Q: Which surface of the target does this nanobody cover? The target is an EfeO-type cupredoxin-like domain-containing protein from Bacilli.

Target sequence: MFGKISNEVKVTVDGGYKPDHFKLKAGVPAKVTFVRVSDKGCTQQVIFNGEKRDLPLNQPITFEFTPAEKETIDWSCGMKMVHGKYVVK

Starting nanobody: EVKLVESGGGLVQPGGSLRLSCAASGFTTIIDVMGWYRQTPGKQRDLVADINYLGTTTYGDSVKGRFTISRDNTKNTVYLQMNSLKPEDTAVYYCAAEPFDSEDLIYWGQGTQVTVSS

The predicted pose of the binder on its target:
Amino acid sequence: MFGKISNEVKVTVDGGYKPDHFKLKAGVPAKVTFVRVSDKGCTQQVIFNGEKRDLPLNQPITFEFTPAEKETIDWSCGMKMVHGKYVVK
Amino acid sequence: EVKLVESGGGLVQPGGSLRLSCAASGFTTIIDVMGWYRQTPGKQRDLVADINYLGTTTYGDSVKGRFTISRDNTKNTVYLQMNSLKPEDTAVYYCAAEPFDSEDLIYWGQGTQVTVSS
Repeated sequence: MFGKISNEVKVTVDGGYKPDHFKLKAGVPAKVTFVRVSDKGCTQQVIFNGEKRDLPLNQPITFEFTPAEKETIDWSCGMKMVHGKYVVK
Repeated sequence: EVKLVESGGGLVQPGGSLRLSCAASGFTTIIDVMGWYRQTPGKQRDLVADINYLGTTTYGDSVKGRFTISRDNTKNTVYLQMNSLKPEDTAVYYCAAEPFDSEDLIYWGQGTQVTVSS
């Protein structure tokens, strides 16, 4: 799995994020989907790429964008207590 | 300075076992993928096994069921348990690591020799 990058990522939310780290390729359209599968933790909302959205139980919530710059981007739950990050390569 | 230090190689009889370790230091980010490649003289390095930060594993076809990869994220250390060793497993085994950063670099250890012989 060395060097493999997929710009379509599913994040399972079960009190935290899984994965809580992922890679995206610059210049390729990305789809990042959050699916909350439990009531654990403070993860009923997500702040991703500056946008806050509700994560209703078992409902896929997708962010679509094209990452342009090689950088590291932080994301979090609505209360900014649980975090994840992605790296644009 | 990034370093990968392999240990645990050696000489073993067919059917025997060895456990390889690779300790990583000097990384400033989480290490995403760690793994093992092996190489015989005159051939390309072949994937033996890898494991990502979440514990997802991949094995080469020739080692499935005999080898087990694991990692300790608190020690930045990856392990390869090699059971039911065959003469065909004789090779130099290299540790590899890919950090969670924006660079396209994979880091390699210097290798440890594994020899399976009667």

A: It covers the target's N-terminal M1, F2 and G3, the loop and strand leading to K23, and a patch around K70, V87 and K89. All contacts and binding outcomes here come from predicted structures, and none is measured. Numbering runs sequentially along each chain, with no antibody scheme.

Q: With that as the parent sequence, what does A96G do in CDR3?

A: The mutant is predicted to bind worse. The binder's A96 rests against target F2, and with glycine no reliable complex emerges. The lost methyl group probably helps seat that ring.

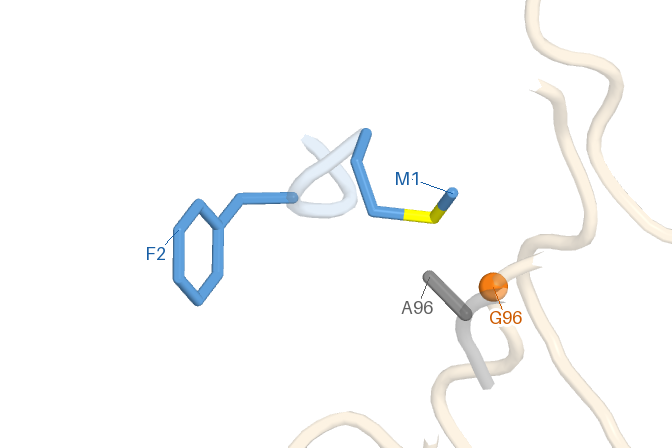
A96G is shown with the old side chain in gray, the new residue in orange, and target M1 and F2 in blue. Each close-up shows one of several predicted models, with close polar atoms joined by dashes; the text goes by what most predictions agree on, which may be fewer bonds.

Q: What about T57I+F100H?

A: The modelled interaction gets weaker. Binder T57 only grazes target M1, whereas F100 lies against target H21, F22, K23 and V87. The mutant has no dependable placement. A more polar ring may suit that patch less, but the two changes are not separated.

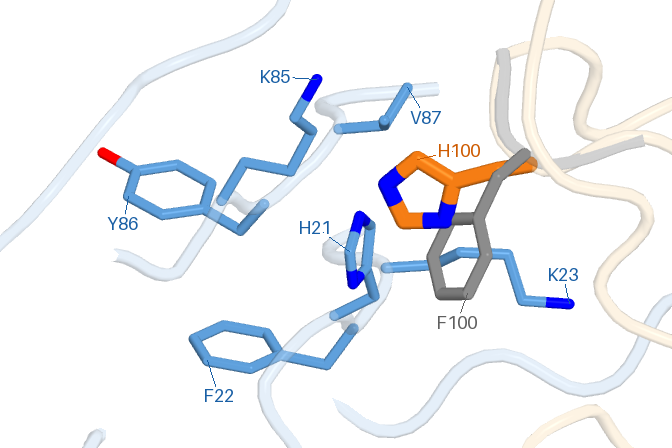
F100H is laid onto the parent's pose beside target H21, F22, K23 and V87.

Q: And V33L+P99Y?

A: This is a poorer predicted binder. V33 in CDR1 sits against target M1 and F2, while P99 in CDR3 skims target K89. The mutant's position is uncertain, and either crowding or an altered loop shape could be responsible.

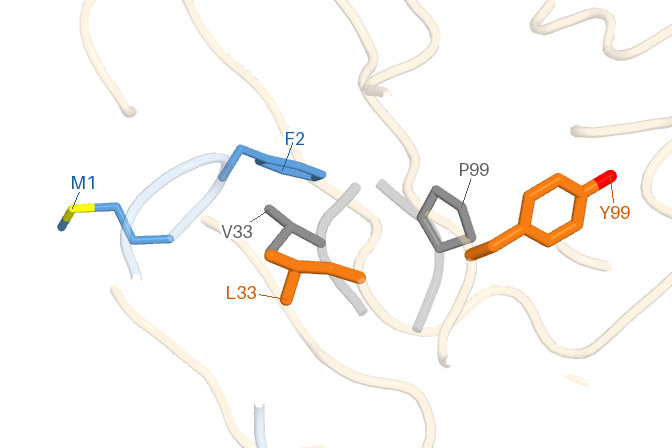
V33L+P99Y is shown with target M1 and F2.

Q: How does T56D+D101A fare?

A: It is predicted to bind better and becomes the parent sequence. In CDR2, D56 touches target M1 as threonine did. In CDR3, A101 gives up a salt bridge and a backbone hydrogen bond to target K89 and just brushes V87. Meanwhile, binder Y53 gains hydrogen bonds to target D20 and the backbone of H21. These may outweigh the loss, though neither change can take sole credit.

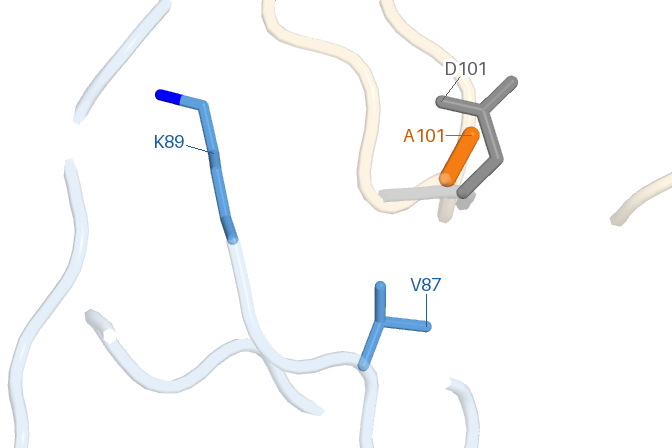
D101A is shown with target V87 and K89.

Q: What happens with V33S?

A: The modelled interaction gets much weaker. Valine offers a nonpolar surface to target M1 and F2, and with serine the binder finds no convincing fit. A small hydroxyl side chain is probably a poor partner for those greasy groups.

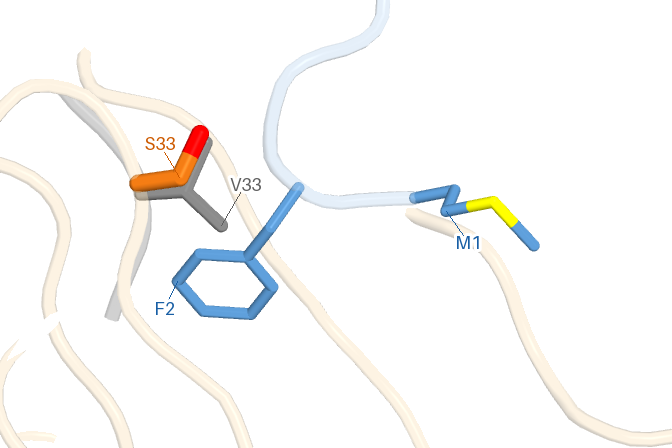
V33S appears beside target M1 and F2.

Q: And I30N+S102Q?

A: This mutant is expected to be a far weaker binder. In the parent, I30 of CDR1 meets target H21, and S102 of CDR3 meets target K70. The mutant cannot be placed reliably. Lost nonpolar packing on H21 is plausible, but the longer glutamine could also matter.

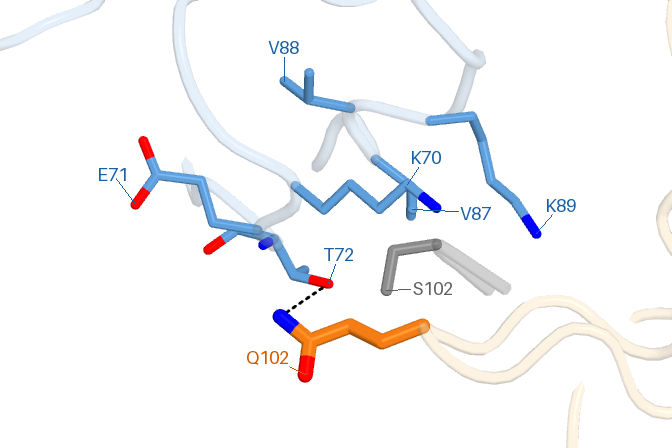
S102Q is shown with target K70, E71, V87 and their neighbours.

Q: What does A101I do?

A: It makes a much poorer predicted binder. Alanine hardly reaches target V87, and isoleucine leaves no trustworthy complex. That faint contact explains little, although CDR3 may lack room here for a branched side chain.

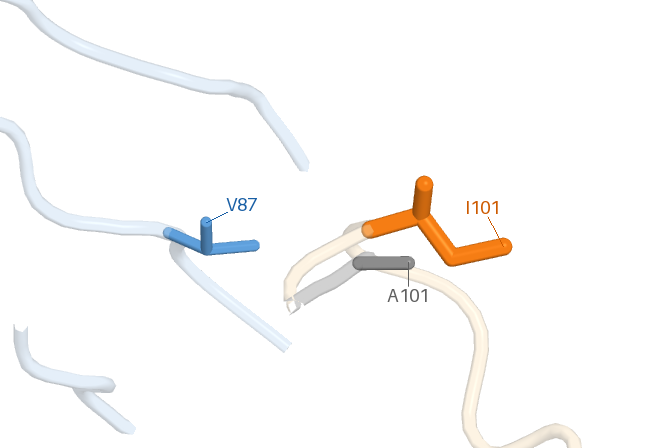
A101I appears beside target V87.

Q: How about I30L?

A: The modelled interaction gets stronger, and the change joins the parent sequence. Both side chains lie against target H21, so the contacts alone do not explain the gain. Leucine branches farther from the backbone and may fit the ring more comfortably.

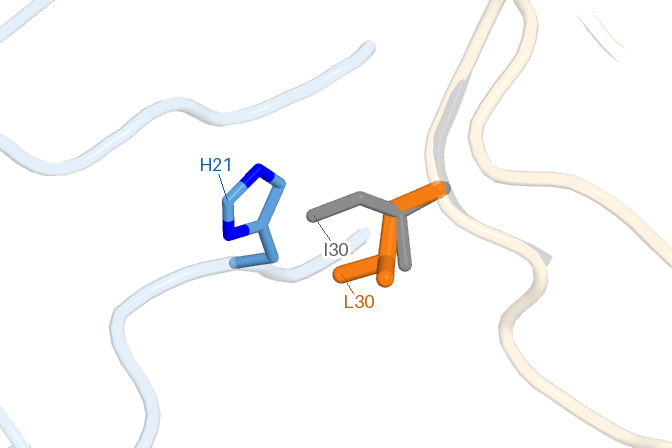
I30L is shown with target H21.

Q: What follows from D50W in CDR2?

A: The mutant is predicted to bind far worse. D50 hydrogen-bonds to the backbone of target M1 and nestles against M1 and F2. With tryptophan, no clear binding arrangement appears, probably because it removes the acceptor and crowds the target's N-terminus.

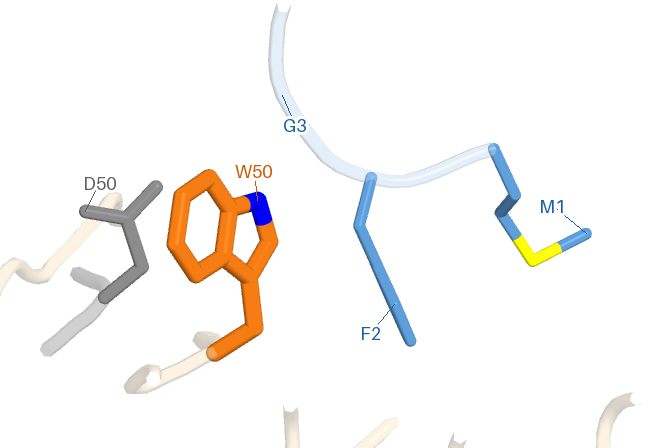
D50W is shown with target M1, F2 and G3.

Q: And Y53F+T58N, in the same loop?

A: It is expected to be a weaker binder. Y53 hydrogen-bonds to target D20 and the backbones of D20 and H21, and also leans on H21. Phenylalanine merely grazes D20. Binder position 58 skims target M1 either way, so the missing hydroxyl is the likelier cause, though it is not isolated.

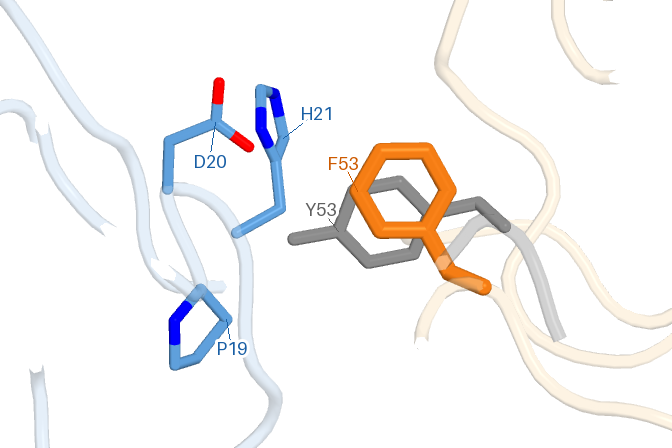
Y53F appears with target P19, D20 and H21.

Q: What does F100L give?

A: A much poorer predicted binder. In the current parent, F100 covers target H21, F22 and K23. Leucine keeps H21 and K23 and reaches V87 but loses F22, while binder Y53 loses its bond to the target's D20 backbone. The broad phenyl ring may help hold the neighbouring contacts in register.

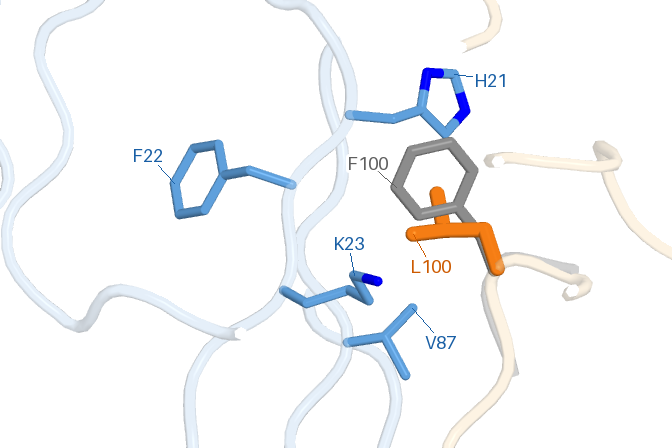
F100L is shown with target H21, F22, K23 and V87.

Q: How does Y53W compare with the parent?

A: It is predicted to bind worse. Tryptophan lies against target P19, D20 and H21 but makes none of tyrosine's hydrogen bonds. More ring surface apparently cannot replace the hydroxyl at this polar site.

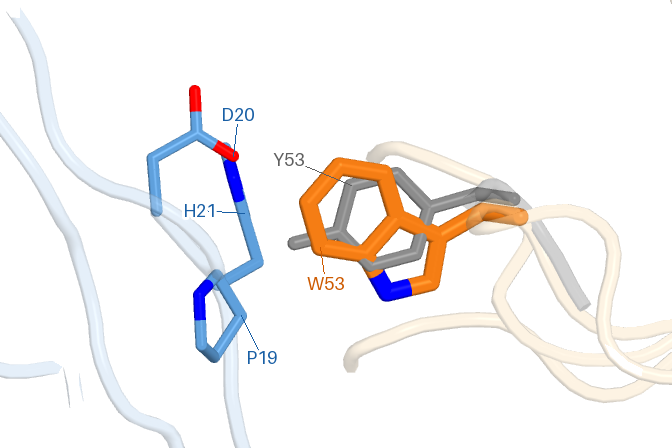
Y53W is shown beside target P19, D20 and H21.

Q: What about E98G in CDR3?

A: The modelled interaction gets far weaker. E98 touches target F2, hydrogen-bonds to the backbone of G3, and forms salt bridges with K23 and K89. Glycine has no side chain to do this work, which probably explains why the mutant has no settled placement.

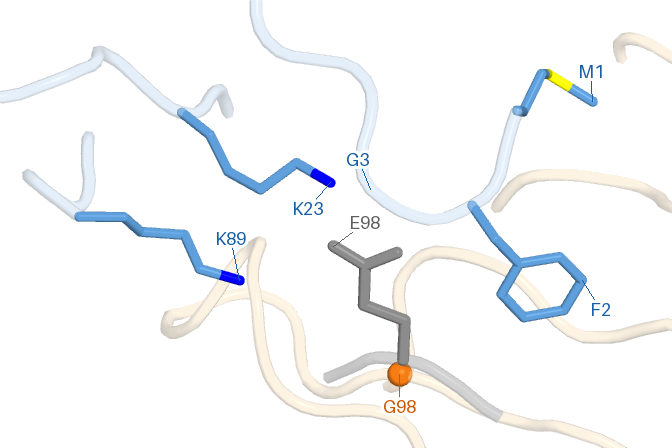
E98G is laid onto the parent's pose near target F2, G3, K23 and K89.

Q: And G35N+Y53L?

A: This is expected to be a much weaker binder. G35 in CDR1 sits just within reach of target F2, and Y53 bonds to target D20 and H21. The mutant yields no reliable complex. Asparagine may crowd F2, and leucine cannot supply tyrosine's hydrogen bonds, so either could contribute.

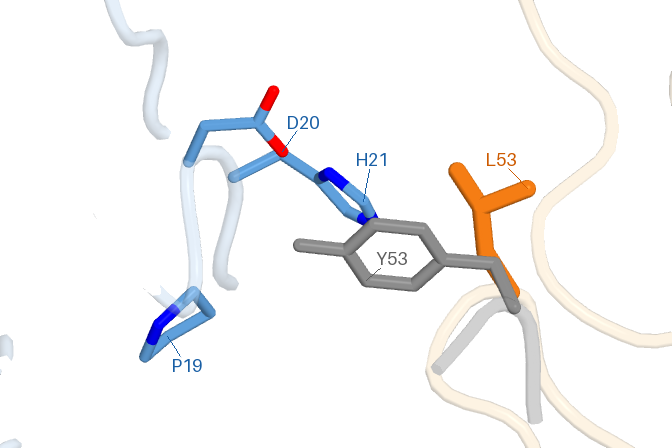
Y53L appears with target P19, D20 and H21.

Q: What happens with S102V?

A: The mutant is a better predicted binder and becomes the parent sequence. Serine contacts target K70, while valine also reaches E71 and V87. Its branched side chain probably fills the space between V87 and the carbon stems of the two charged residues.

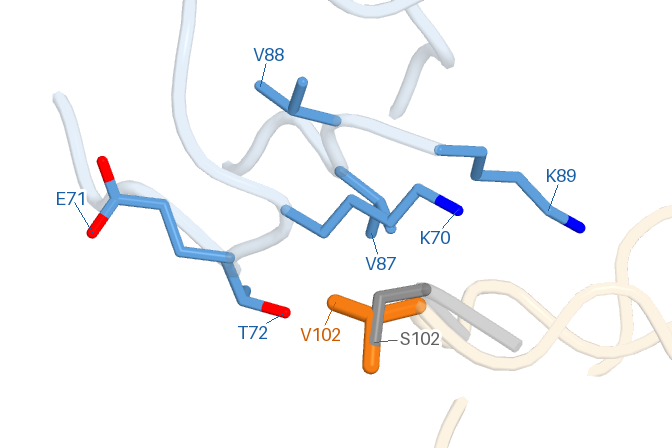
S102V is shown with target K70, E71, V87 and nearby residues.

Q: And V102T from there?

A: Predicted binding is about the same, and the parent keeps valine. Threonine touches the same target residues, K70, E71 and V87, and binder E103 gains a backbone hydrogen bond to target K89. The shared branched shape seems to matter more than polarity.

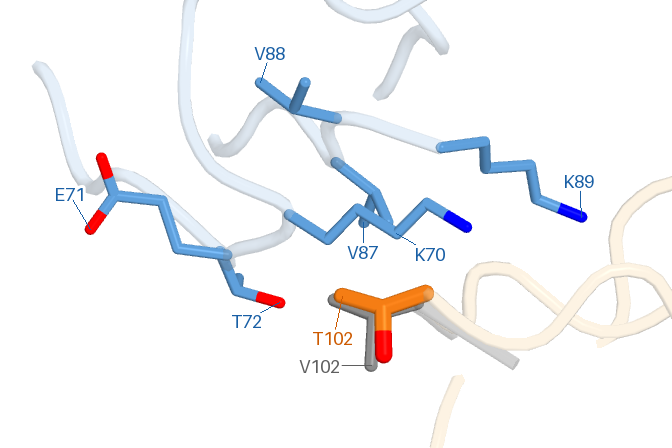
V102T appears among target residues including K70, E71, V87 and K89.

Q: What does L30I+N52D do?

A: It is predicted to bind much worse. Binder position 30 still meets target H21, but position 52 in CDR2 loses its hold on target M1 and finds no lasting partner. Isoleucine is already the less favored residue at 30, and another negative charge near binder D50 and D56 may add to the cost.

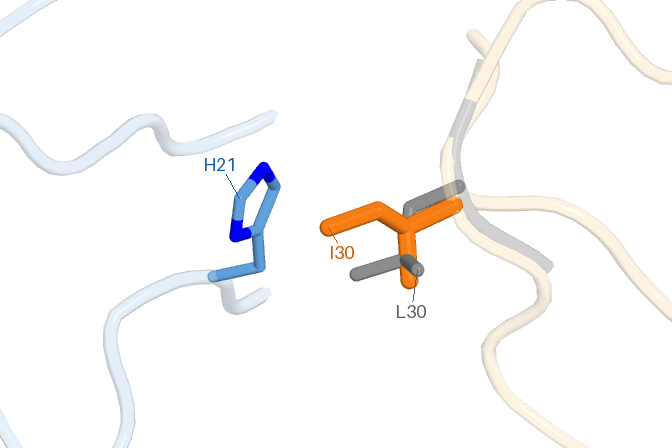
L30I is shown beside target H21.

Q: And L30I+L54D?

A: The modelled interaction gets much weaker. The contact with target H21 persists at binder position 30. L54 in CDR2 rests on target K18 and P19, whereas aspartate only brushes P19 and H21. Binder Y53 loses its hydrogen bonds, and F100 picks up target K85, Y86 and V87, suggesting a shifted interface. Repulsion from target D20 could contribute, alongside the cost of L30I.

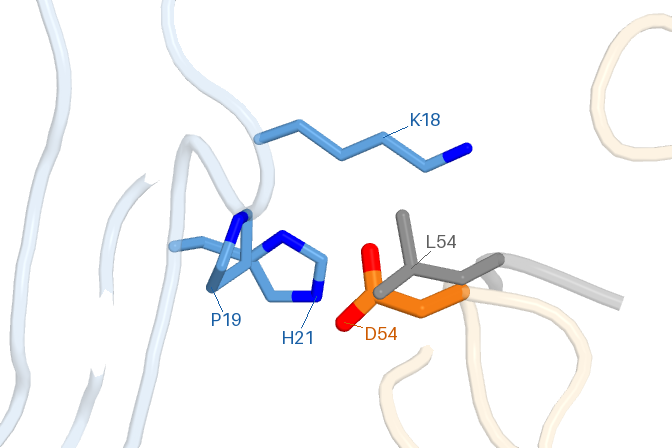
L54D is shown with target K18, P19 and H21.

Q: Which sequence comes out best overall?

A: The one carrying I30L+T56D+D101A+S102V. It is predicted to bind far better than the starting nanobody, with moderate confidence in the modelled interface.

Final sequence: EVKLVESGGGLVQPGGSLRLSCAASGFTTLIDVMGWYRQTPGKQRDLVADINYLGDTTYGDSVKGRFTISRDNTKNTVYLQMNSLKPEDTAVYYCAAEPFAVEDLIYWGQGTQVTVSS

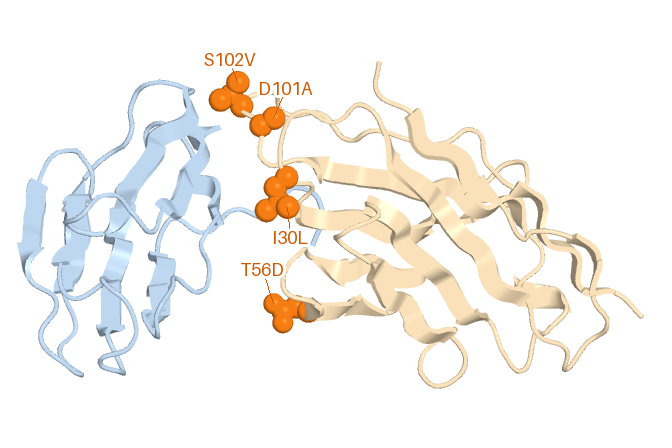
The whole final complex shows the target in pale blue, the binder in pale orange, and the side chains of I30L+T56D+D101A+S102V as orange spheres.

Q: What does this target want from a binder?

A: The predictions favor a close fit around target M1 and F2, supplied by binder V33, Y37, D50, N52, D56, A96 and I106. They favor acidic D32 and E98 facing target K23, with E98 also reaching K89. Along target K18 to K23, they prefer a hydrogen-bonding tyrosine at binder position 53, leucines at 30 and 54, and phenylalanine at 100. Alanine suits position 101, and valine or threonine suits 102.

They disfavor bulky replacements at binder positions 50 and 101, serine at 33, glycine at 96 or 98, and swapping out Y53 or F100. Aspartate at 52 or 54 also looks unfavorable, although that evidence comes only from paired changes.